Scientist: Which surface of the transcription termination/antitermination protein NusG, from Ignavibacteriota, does this 75-residue minibinder cover?

The target sequence is: MEELRKWFALYTKPRHEFKAAEQLNSISVENYLPTITKLKKWSDRKKRVTEPLFNGYIFIHATEKERFISVEQKAIIKTIFFDGKPSVIPEWQIDSLRGMLKETQNVSVLNELVTGNCVKVINGPFSGVEGVIYEVNKDETMLAISVEMLNRSVLVKLPAESIVKKSNN

The starting binder is: MIESLYDLYIFDKDKFNEIVDKAPDERLYERLFVGAFDYSNAEEKRESLRLVLAGDFAGAERLYEEAKRKRKRRQ

Modelled complex:
């Protein structure tokens, strides 16, 4: 009986997130390392810097066998566990993260979950992205993509003209 | 909560990088930041963090080597 693939989170060695992706690719394990690119001050000019969105993490889409082989890579420390089991991330959270980061690099990470009902954006550049909506103020609304197993939320400004519907997630 | 050097990397990468830049030995990374997953308990990880933040890298290294020797012998 063939095992289904699930999304797991792995701890990487500090500063080895890109090396981890390289090593996982070399053993043909599907992986996702979300990154952001920001302009940072460098002397009297700005420099583009690409870095992991979540320090010390990488996601793999793997069977249990592939997960065990993945943790043997030099850049990987261990599987993240939740309640004594490998931390499984729902596919729709991975998809929403990909969809959002494809459209913008202007995001922030919160070290907690944003509570509320999940919605799906149905128009504009974030169409198909699922998350939690909350208003920062009268004129500013945020969309929060939760990664529950990491206790993280990724926030992006939601365009004022966005239309959403209730998500079943 | 930041209770280990690894937590520092996860939650405050700039502070982590500042410490790594001050480290006297490039192998400190492998011992104190990575090897601790195999050998150090929670209390030892907290103490290692305190020592490194105080600039006592030699103290942190001794603590790690003690923990490693203790657990390798038990295994």
């Amino acid at each position: 009986m063939e095992e289904l693939r699930k999304w797991f989170a792995l701890y990487t060695k500090p500063r080895h997130e890109f090396k981890a992706a390289e090593q996982l690719n070399s053993i043909s394990v599907e992986n996702y390392l979300p990154t952001i690119t920001k302009l940072k001050k460098w002397s009297d000019r700005k420099k583009r810097v690409t870095e992991p969105l979540f320090n010390g993490y990488i996601f793999i889409h793997a069977t249990e066998k592939e997960r065990f082989i993945s943790v043997e890579q030099k850049a990987i420390i261990k599987t993240i566990f939740f309640d004594g089991k490998p931390s499984v991330i729902p596919e729709w959270q991975i998809d929403s993260l990909r969809g959002m980061l494809k459209e913008t690099q202007n995001v922030s990470v919160l070290n907690e979950l944003v509570t509320g009902n999940c919605v799906k954006v149905i128009n504009g550049p974030f169409s198909g992205v699922e998350g939690v909506i909350y208003e920062v103020n009268k004129d500013e609304t945020m969309l929060a993509i939760s990664v529950e197993m990491l206790n993280r939320s990724v926030l992006v400004k939601l365009p004022a003209e966005s239309i959403v519907k209730k998500s079943n997630n | 909560m930041i209770e280990s050097l690894y937590d520092l990397y996860i939650f405050d990468k700039d502070k982590f990088n500042e410490i790594v830049d001050k480290a006297p030995d490039e192998r400190l990374y492998e011992r104190l930041f990575v090897g601790a997953f195999d050998y150090s308990n929670a209390e030892e990880k907290r103490e290692s963090l305190r020592l490194v933040l105080a600039g006592d890298f030699a103290g942190a290294e001794r603590l790690y080597e003690e923990a490693k020797r203790k657990r390798k012998r038990r295994q």

Colleague: It covers the target's K13–H16 and N55–G56 loops and nearby strand residues, including Y11, Y57, I77 and K78, and reaches N111 and R152. Every structure and effect discussed here is a prediction, with no binding measurements behind it.

Scientist: What does the first round, Y9→Q + F37→V in the binder, do?

Colleague: It is far inferior to the start by the score. Binder Y9 lies against target P14, R15, E17, N55 and G56, hydrogen-bonding to E17 and the R15 backbone, while binder F37 covers target I77 and K78. The variant cannot be placed reliably, plausibly because smaller side chains leave these surfaces unfilled.

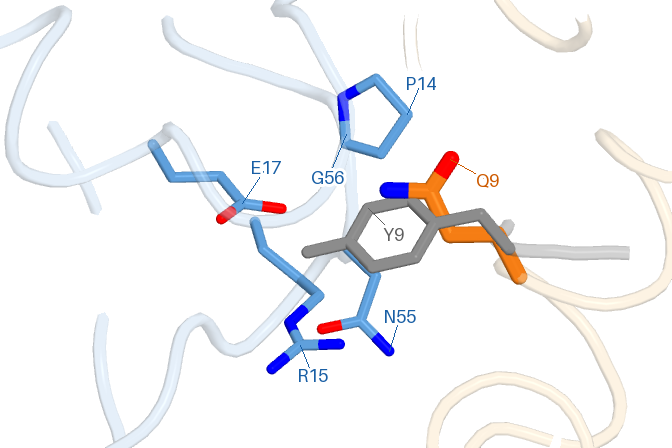
Y9→Q beside target P14, R15, E17, N55 and G56, with the old side chain gray, the new one orange and target residues blue. The close-ups each come from a single predicted structure, whose polar contacts are dashed; the text follows the consensus of the predictions, so the two can differ.

Scientist: And K13→P + N17→D + F33→Y?

Colleague: That scores as inferior to the start. Binder D17 turns a hydrogen bond with target R15 into a salt bridge, and binder Y33 sits more fully on target P14. Binder P13 still touches target N55, but proline may strain helix 2 enough to outweigh those gains.

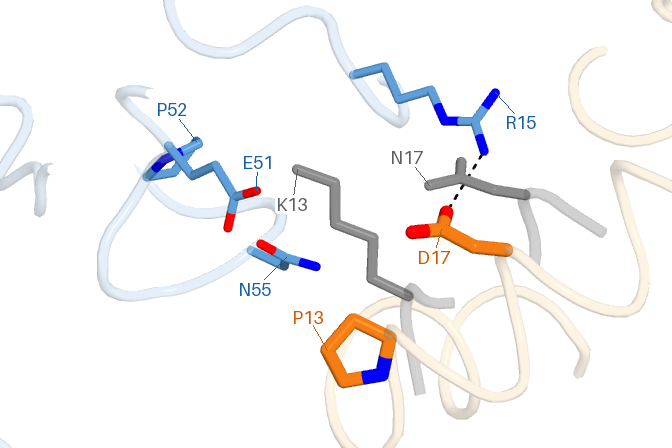
K13→P and N17→D with target R15, E51, P52 and N55.

Scientist: How about Y9→S + Y29→I?

Colleague: Far inferior by the score, with no dependable placement. Serine is probably too short to replace binder Y9, and isoleucine lacks the hydroxyl that lets binder Y29 bond to the target's P14 backbone.

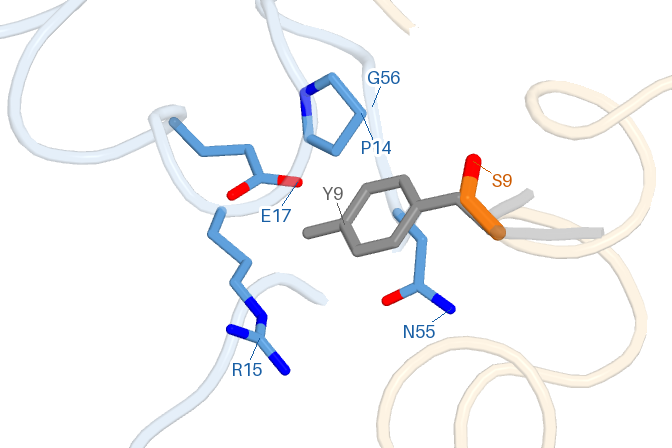
Y9→S, overlaid on the earlier pose, with target P14, R15, E17 and N55.

Scientist: What comes of Y29→M + F33→Y + F37→L?

Colleague: It is superior by the score and becomes the best design so far. Binder M29 makes no lasting contact, but binder Y33 spans target P14 and I77, and binder L37 rests on target Y11 and I77. Binder D38 gains a salt bridge to target K78, while binder V34 leaves target K13. Fuller coverage of this nonpolar patch may explain the gain, though no substitution is isolated.

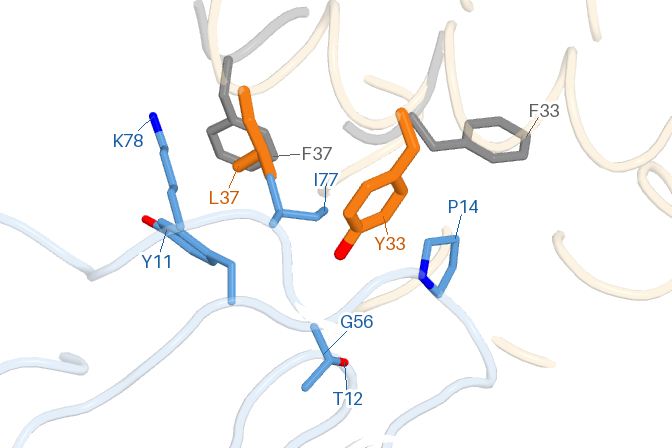
F37→L and F33→Y, with the old binder overlaid on the new pose, near target Y11, P14, I77 and K78.

Scientist: Building on that, what about Y9→K + E30→Y?

Colleague: The score rates it far inferior, and its position on the target is uncertain. Lysine replaces the ring of binder Y9 with a positive charge, probably unwelcome near target R15. Tyrosine cannot keep the salt bridge from binder E30 to target K13.

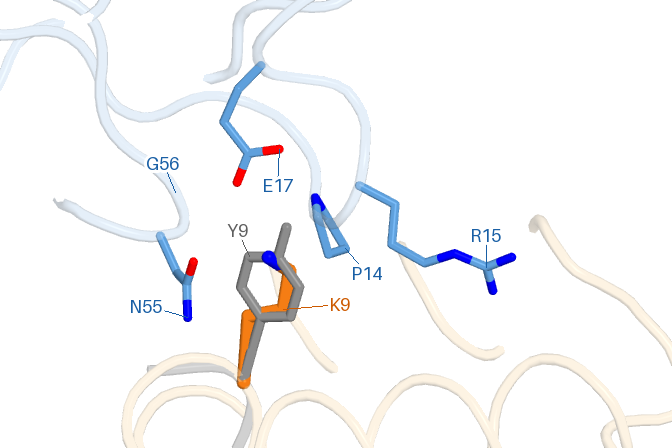
Y9→K, overlaid on the earlier pose, with target P14, R15, E17 and N55.

Scientist: And F11→L + N17→F?

Colleague: Far inferior to the best design so far. Binder L11 still meets target N111, and binder F17 leans on target R15. Despite small gains elsewhere, binder Y9 and V20 stop packing against R15, and Y9 loses its backbone bond to target N55. The new ring may disturb the arrangement around Y9.

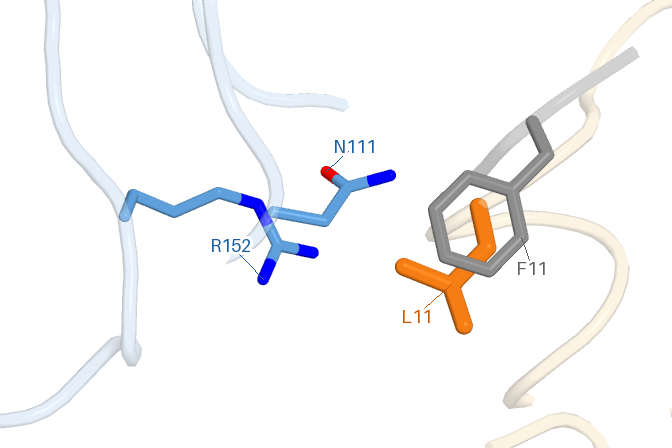
F11→L with target N111 and R152.

Scientist: How does I10→A + F16→Y fare?

Colleague: By the score it is superior, so both substitutions carry forward. Binder A10 keeps the backbone hydrogen bond to target N55, which needs no large side chain, but gives up packing there. Binder Y16 rests on target P14 as phenylalanine does, and binder V20 eases off target R15. These contacts don't explain the gain.

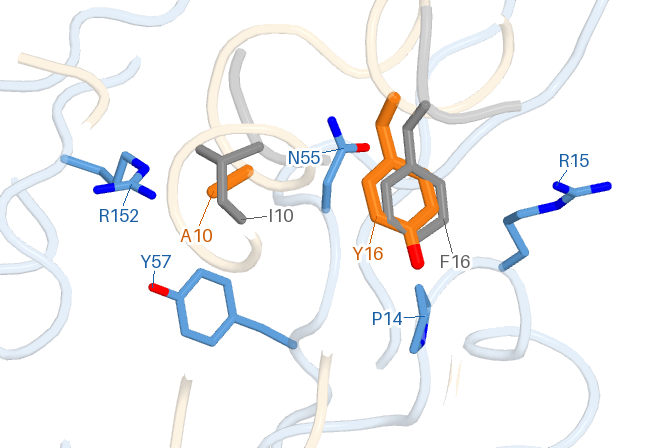
I10→A and F16→Y with target P14, R15, N55 and Y57.

Scientist: What about Y6→M + N17→Y?

Colleague: That pair scores as far inferior. Binder Y6 touches target Y11 and hydrogen-bonds to target Y57, whereas M6 meets target N55 with the binder sitting differently. Binder position 17 only grazes target R15 either way. The lost tyrosine may help orient helix 1.

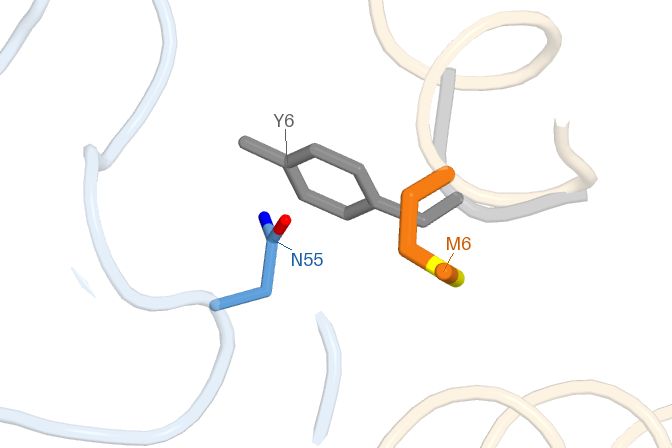
Y6→M near target N55, with the old binder overlaid on the new pose.

Scientist: And Y16→R + V20→P + V34→I?

Colleague: Far inferior by the score, and no trustworthy complex emerges. Arginine removes a ring from target P14, proline may distort binder helix 2, and isoleucine adds bulk beside target I77. Any of these could contribute.

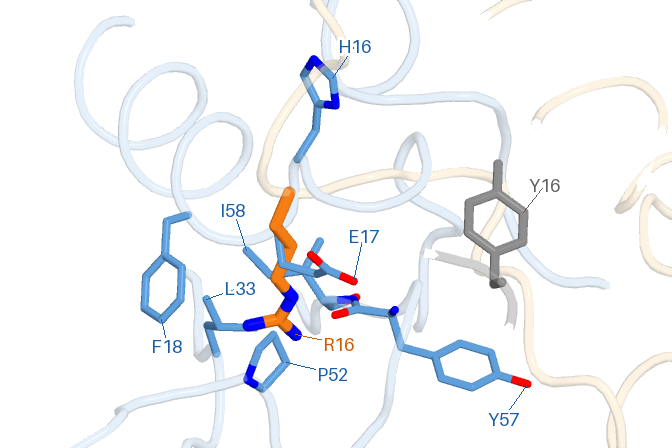
Y16→R, overlaid on the earlier pose, with target H16, E17, F18 and Y57.

Scientist: What happens with A10→V + F11→N + D21→E?

Colleague: It scores about level with the best design so far and isn't kept. Binder V10 retains the backbone bond to target N55. Binder N11 trades packing on target N111 and R152 for a hydrogen bond to N111, perhaps a fair exchange. Binder position 21 still makes no stable contact, and binder L37 loses a backbone bond to target K78.

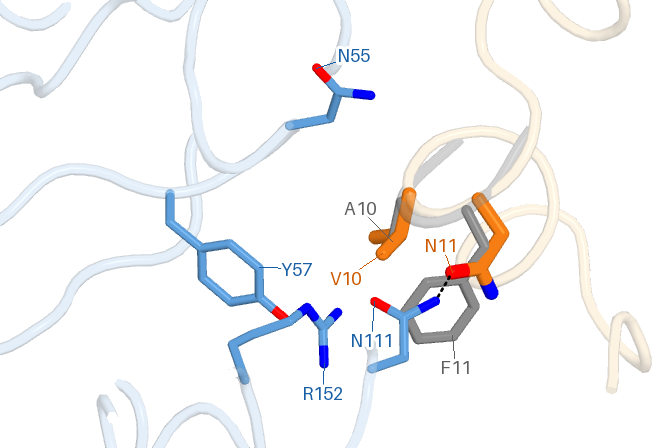
A10→V and F11→N with target N55, Y57, N111 and R152.

Scientist: And Y9→E + A10→G + F11→M?

Colleague: The result is far inferior by the score, with no convincing placement. Glutamate removes the ring of binder Y9 and may repel target E17, while glycine may loosen helix 1. Methionine's effect near target N111 can't be separated from these.

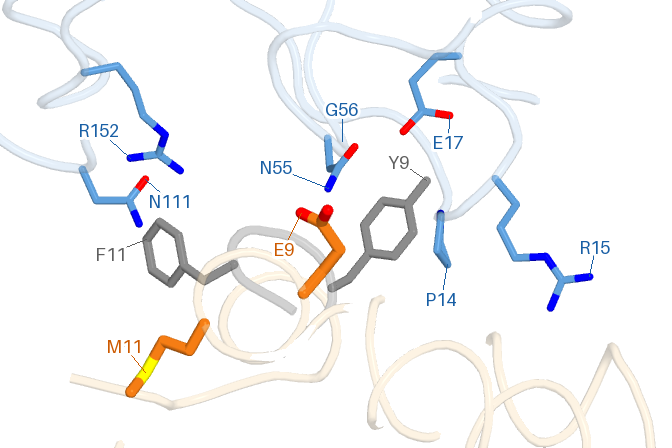
Y9→E and F11→M, overlaid on the earlier pose, with target P14, E17, N55, N111 and R152.

Scientist: How about E30→D + Y33→W?

Colleague: By the score, far inferior. Binder W33 still covers target P14 and I77, but binder V34 loses I77, and binder D30 gives up glancing contacts with target K13 and H16. The larger ring may crowd the patch.

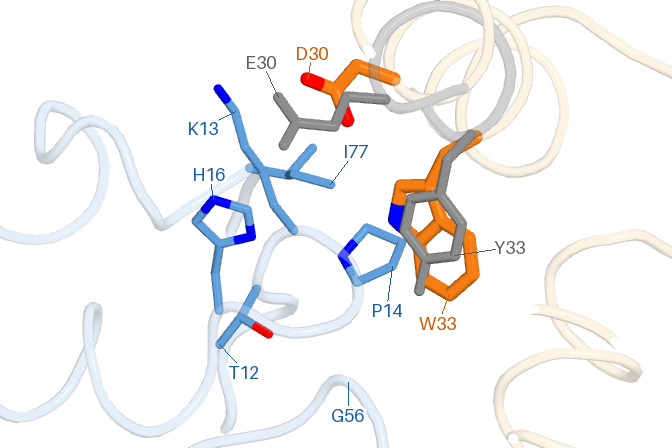
Y33→W and E30→D with target K13, P14, H16 and I77.

Scientist: What does F11→W + D14→Q + E30→D give?

Colleague: Roughly a tie, so the best design so far stands. Binder W11 adds target V109 and L110 to its contacts, binder Q14 has no steady partner, and binder D30 skims target K13, P14 and H16. Binder V20 regains target R15, while binder K13 loses target N55. Since E30→D is tolerated here, Y33→W is the likelier culprit in the previous round.

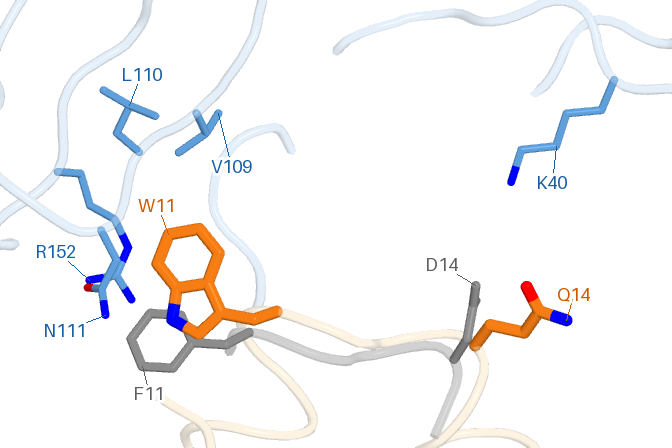
F11→W and D14→Q with target V109, L110, N111 and R152.

Scientist: And Y16→V + D38→Q?

Colleague: It comes out far inferior by the score. Binder V16 no longer reaches target P14, binder Q38 loses the salt bridge to target K78, and binder Y33 slips off target I77. New contacts from binder Y6 to target T12, P14 and G56 apparently don't compensate.

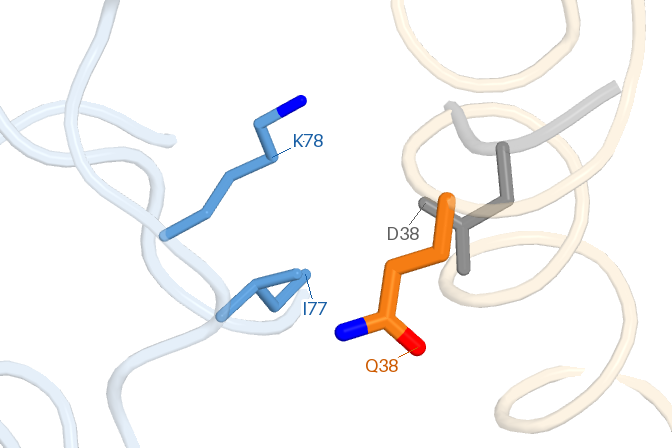
D38→Q with target I77 and K78.

Scientist: What about V34→T + D38→L?

Colleague: This pair is superior by the score and is kept. Binder T34 touches target I77, like the similarly shaped valine. Binder L38 exchanges the salt bridge for packing against target I77 and K78, plausibly using the lysine's hydrocarbon stem. A charge pair there appears dispensable.

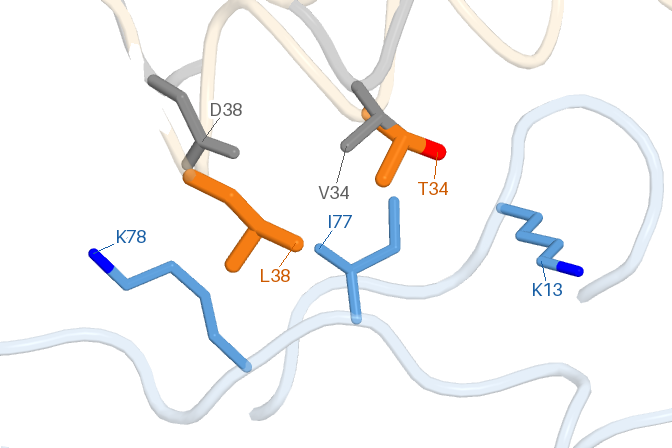
D38→L and V34→T with target K13, I77 and K78.

Scientist: Which design is best overall?

Colleague: The one carrying I10→A + F16→Y + Y29→M + F33→Y + V34→T + F37→L + D38→L. It is far superior to the start by the score, and its interface is predicted with confidence.

Its sequence is: MIESLYDLYAFDKDKYNEIVDKAPDERLMERLYTGALLYSNAEEKRESLRLVLAGDFAGAERLYEEAKRKRKRRQ

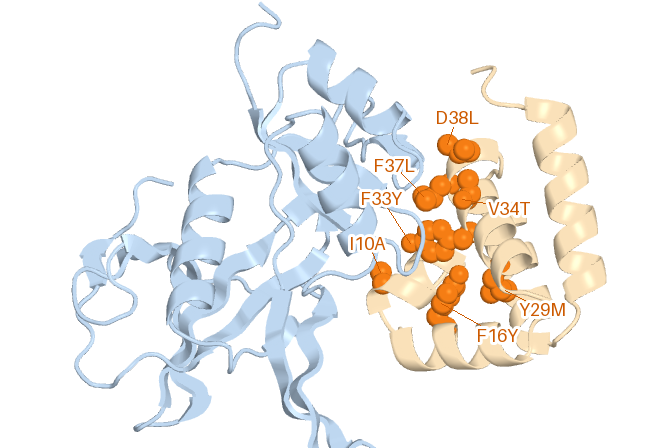
The whole final complex, with the target pale blue, the binder pale orange and side chains that differ from the start as orange spheres.

Scientist: So what does this target want from a binder?

Colleague: The predictions favor tyrosine at binder position 9, between the target's P14 and N55 loops and bonded to target E17 and the R15 backbone. Every variant replacing it loses a reliable placement, though always alongside other substitutions.

They also favor binder tyrosines 16 and 33 around target P14, and binder T34, L37 and L38 over target Y11, I77 and K78. Binder E26 and E30 supply negative charges for target R15 and K13, respectively. Binder position 10 can be as small as alanine, and position 11 accepts phenylalanine, tryptophan or asparagine.

With the caution that the substitutions come in groups, the predictions disfavor prolines in binder helix 2, aromatic rings at position 17, tryptophan at 33, and losing the rings at 6, 9 or 16.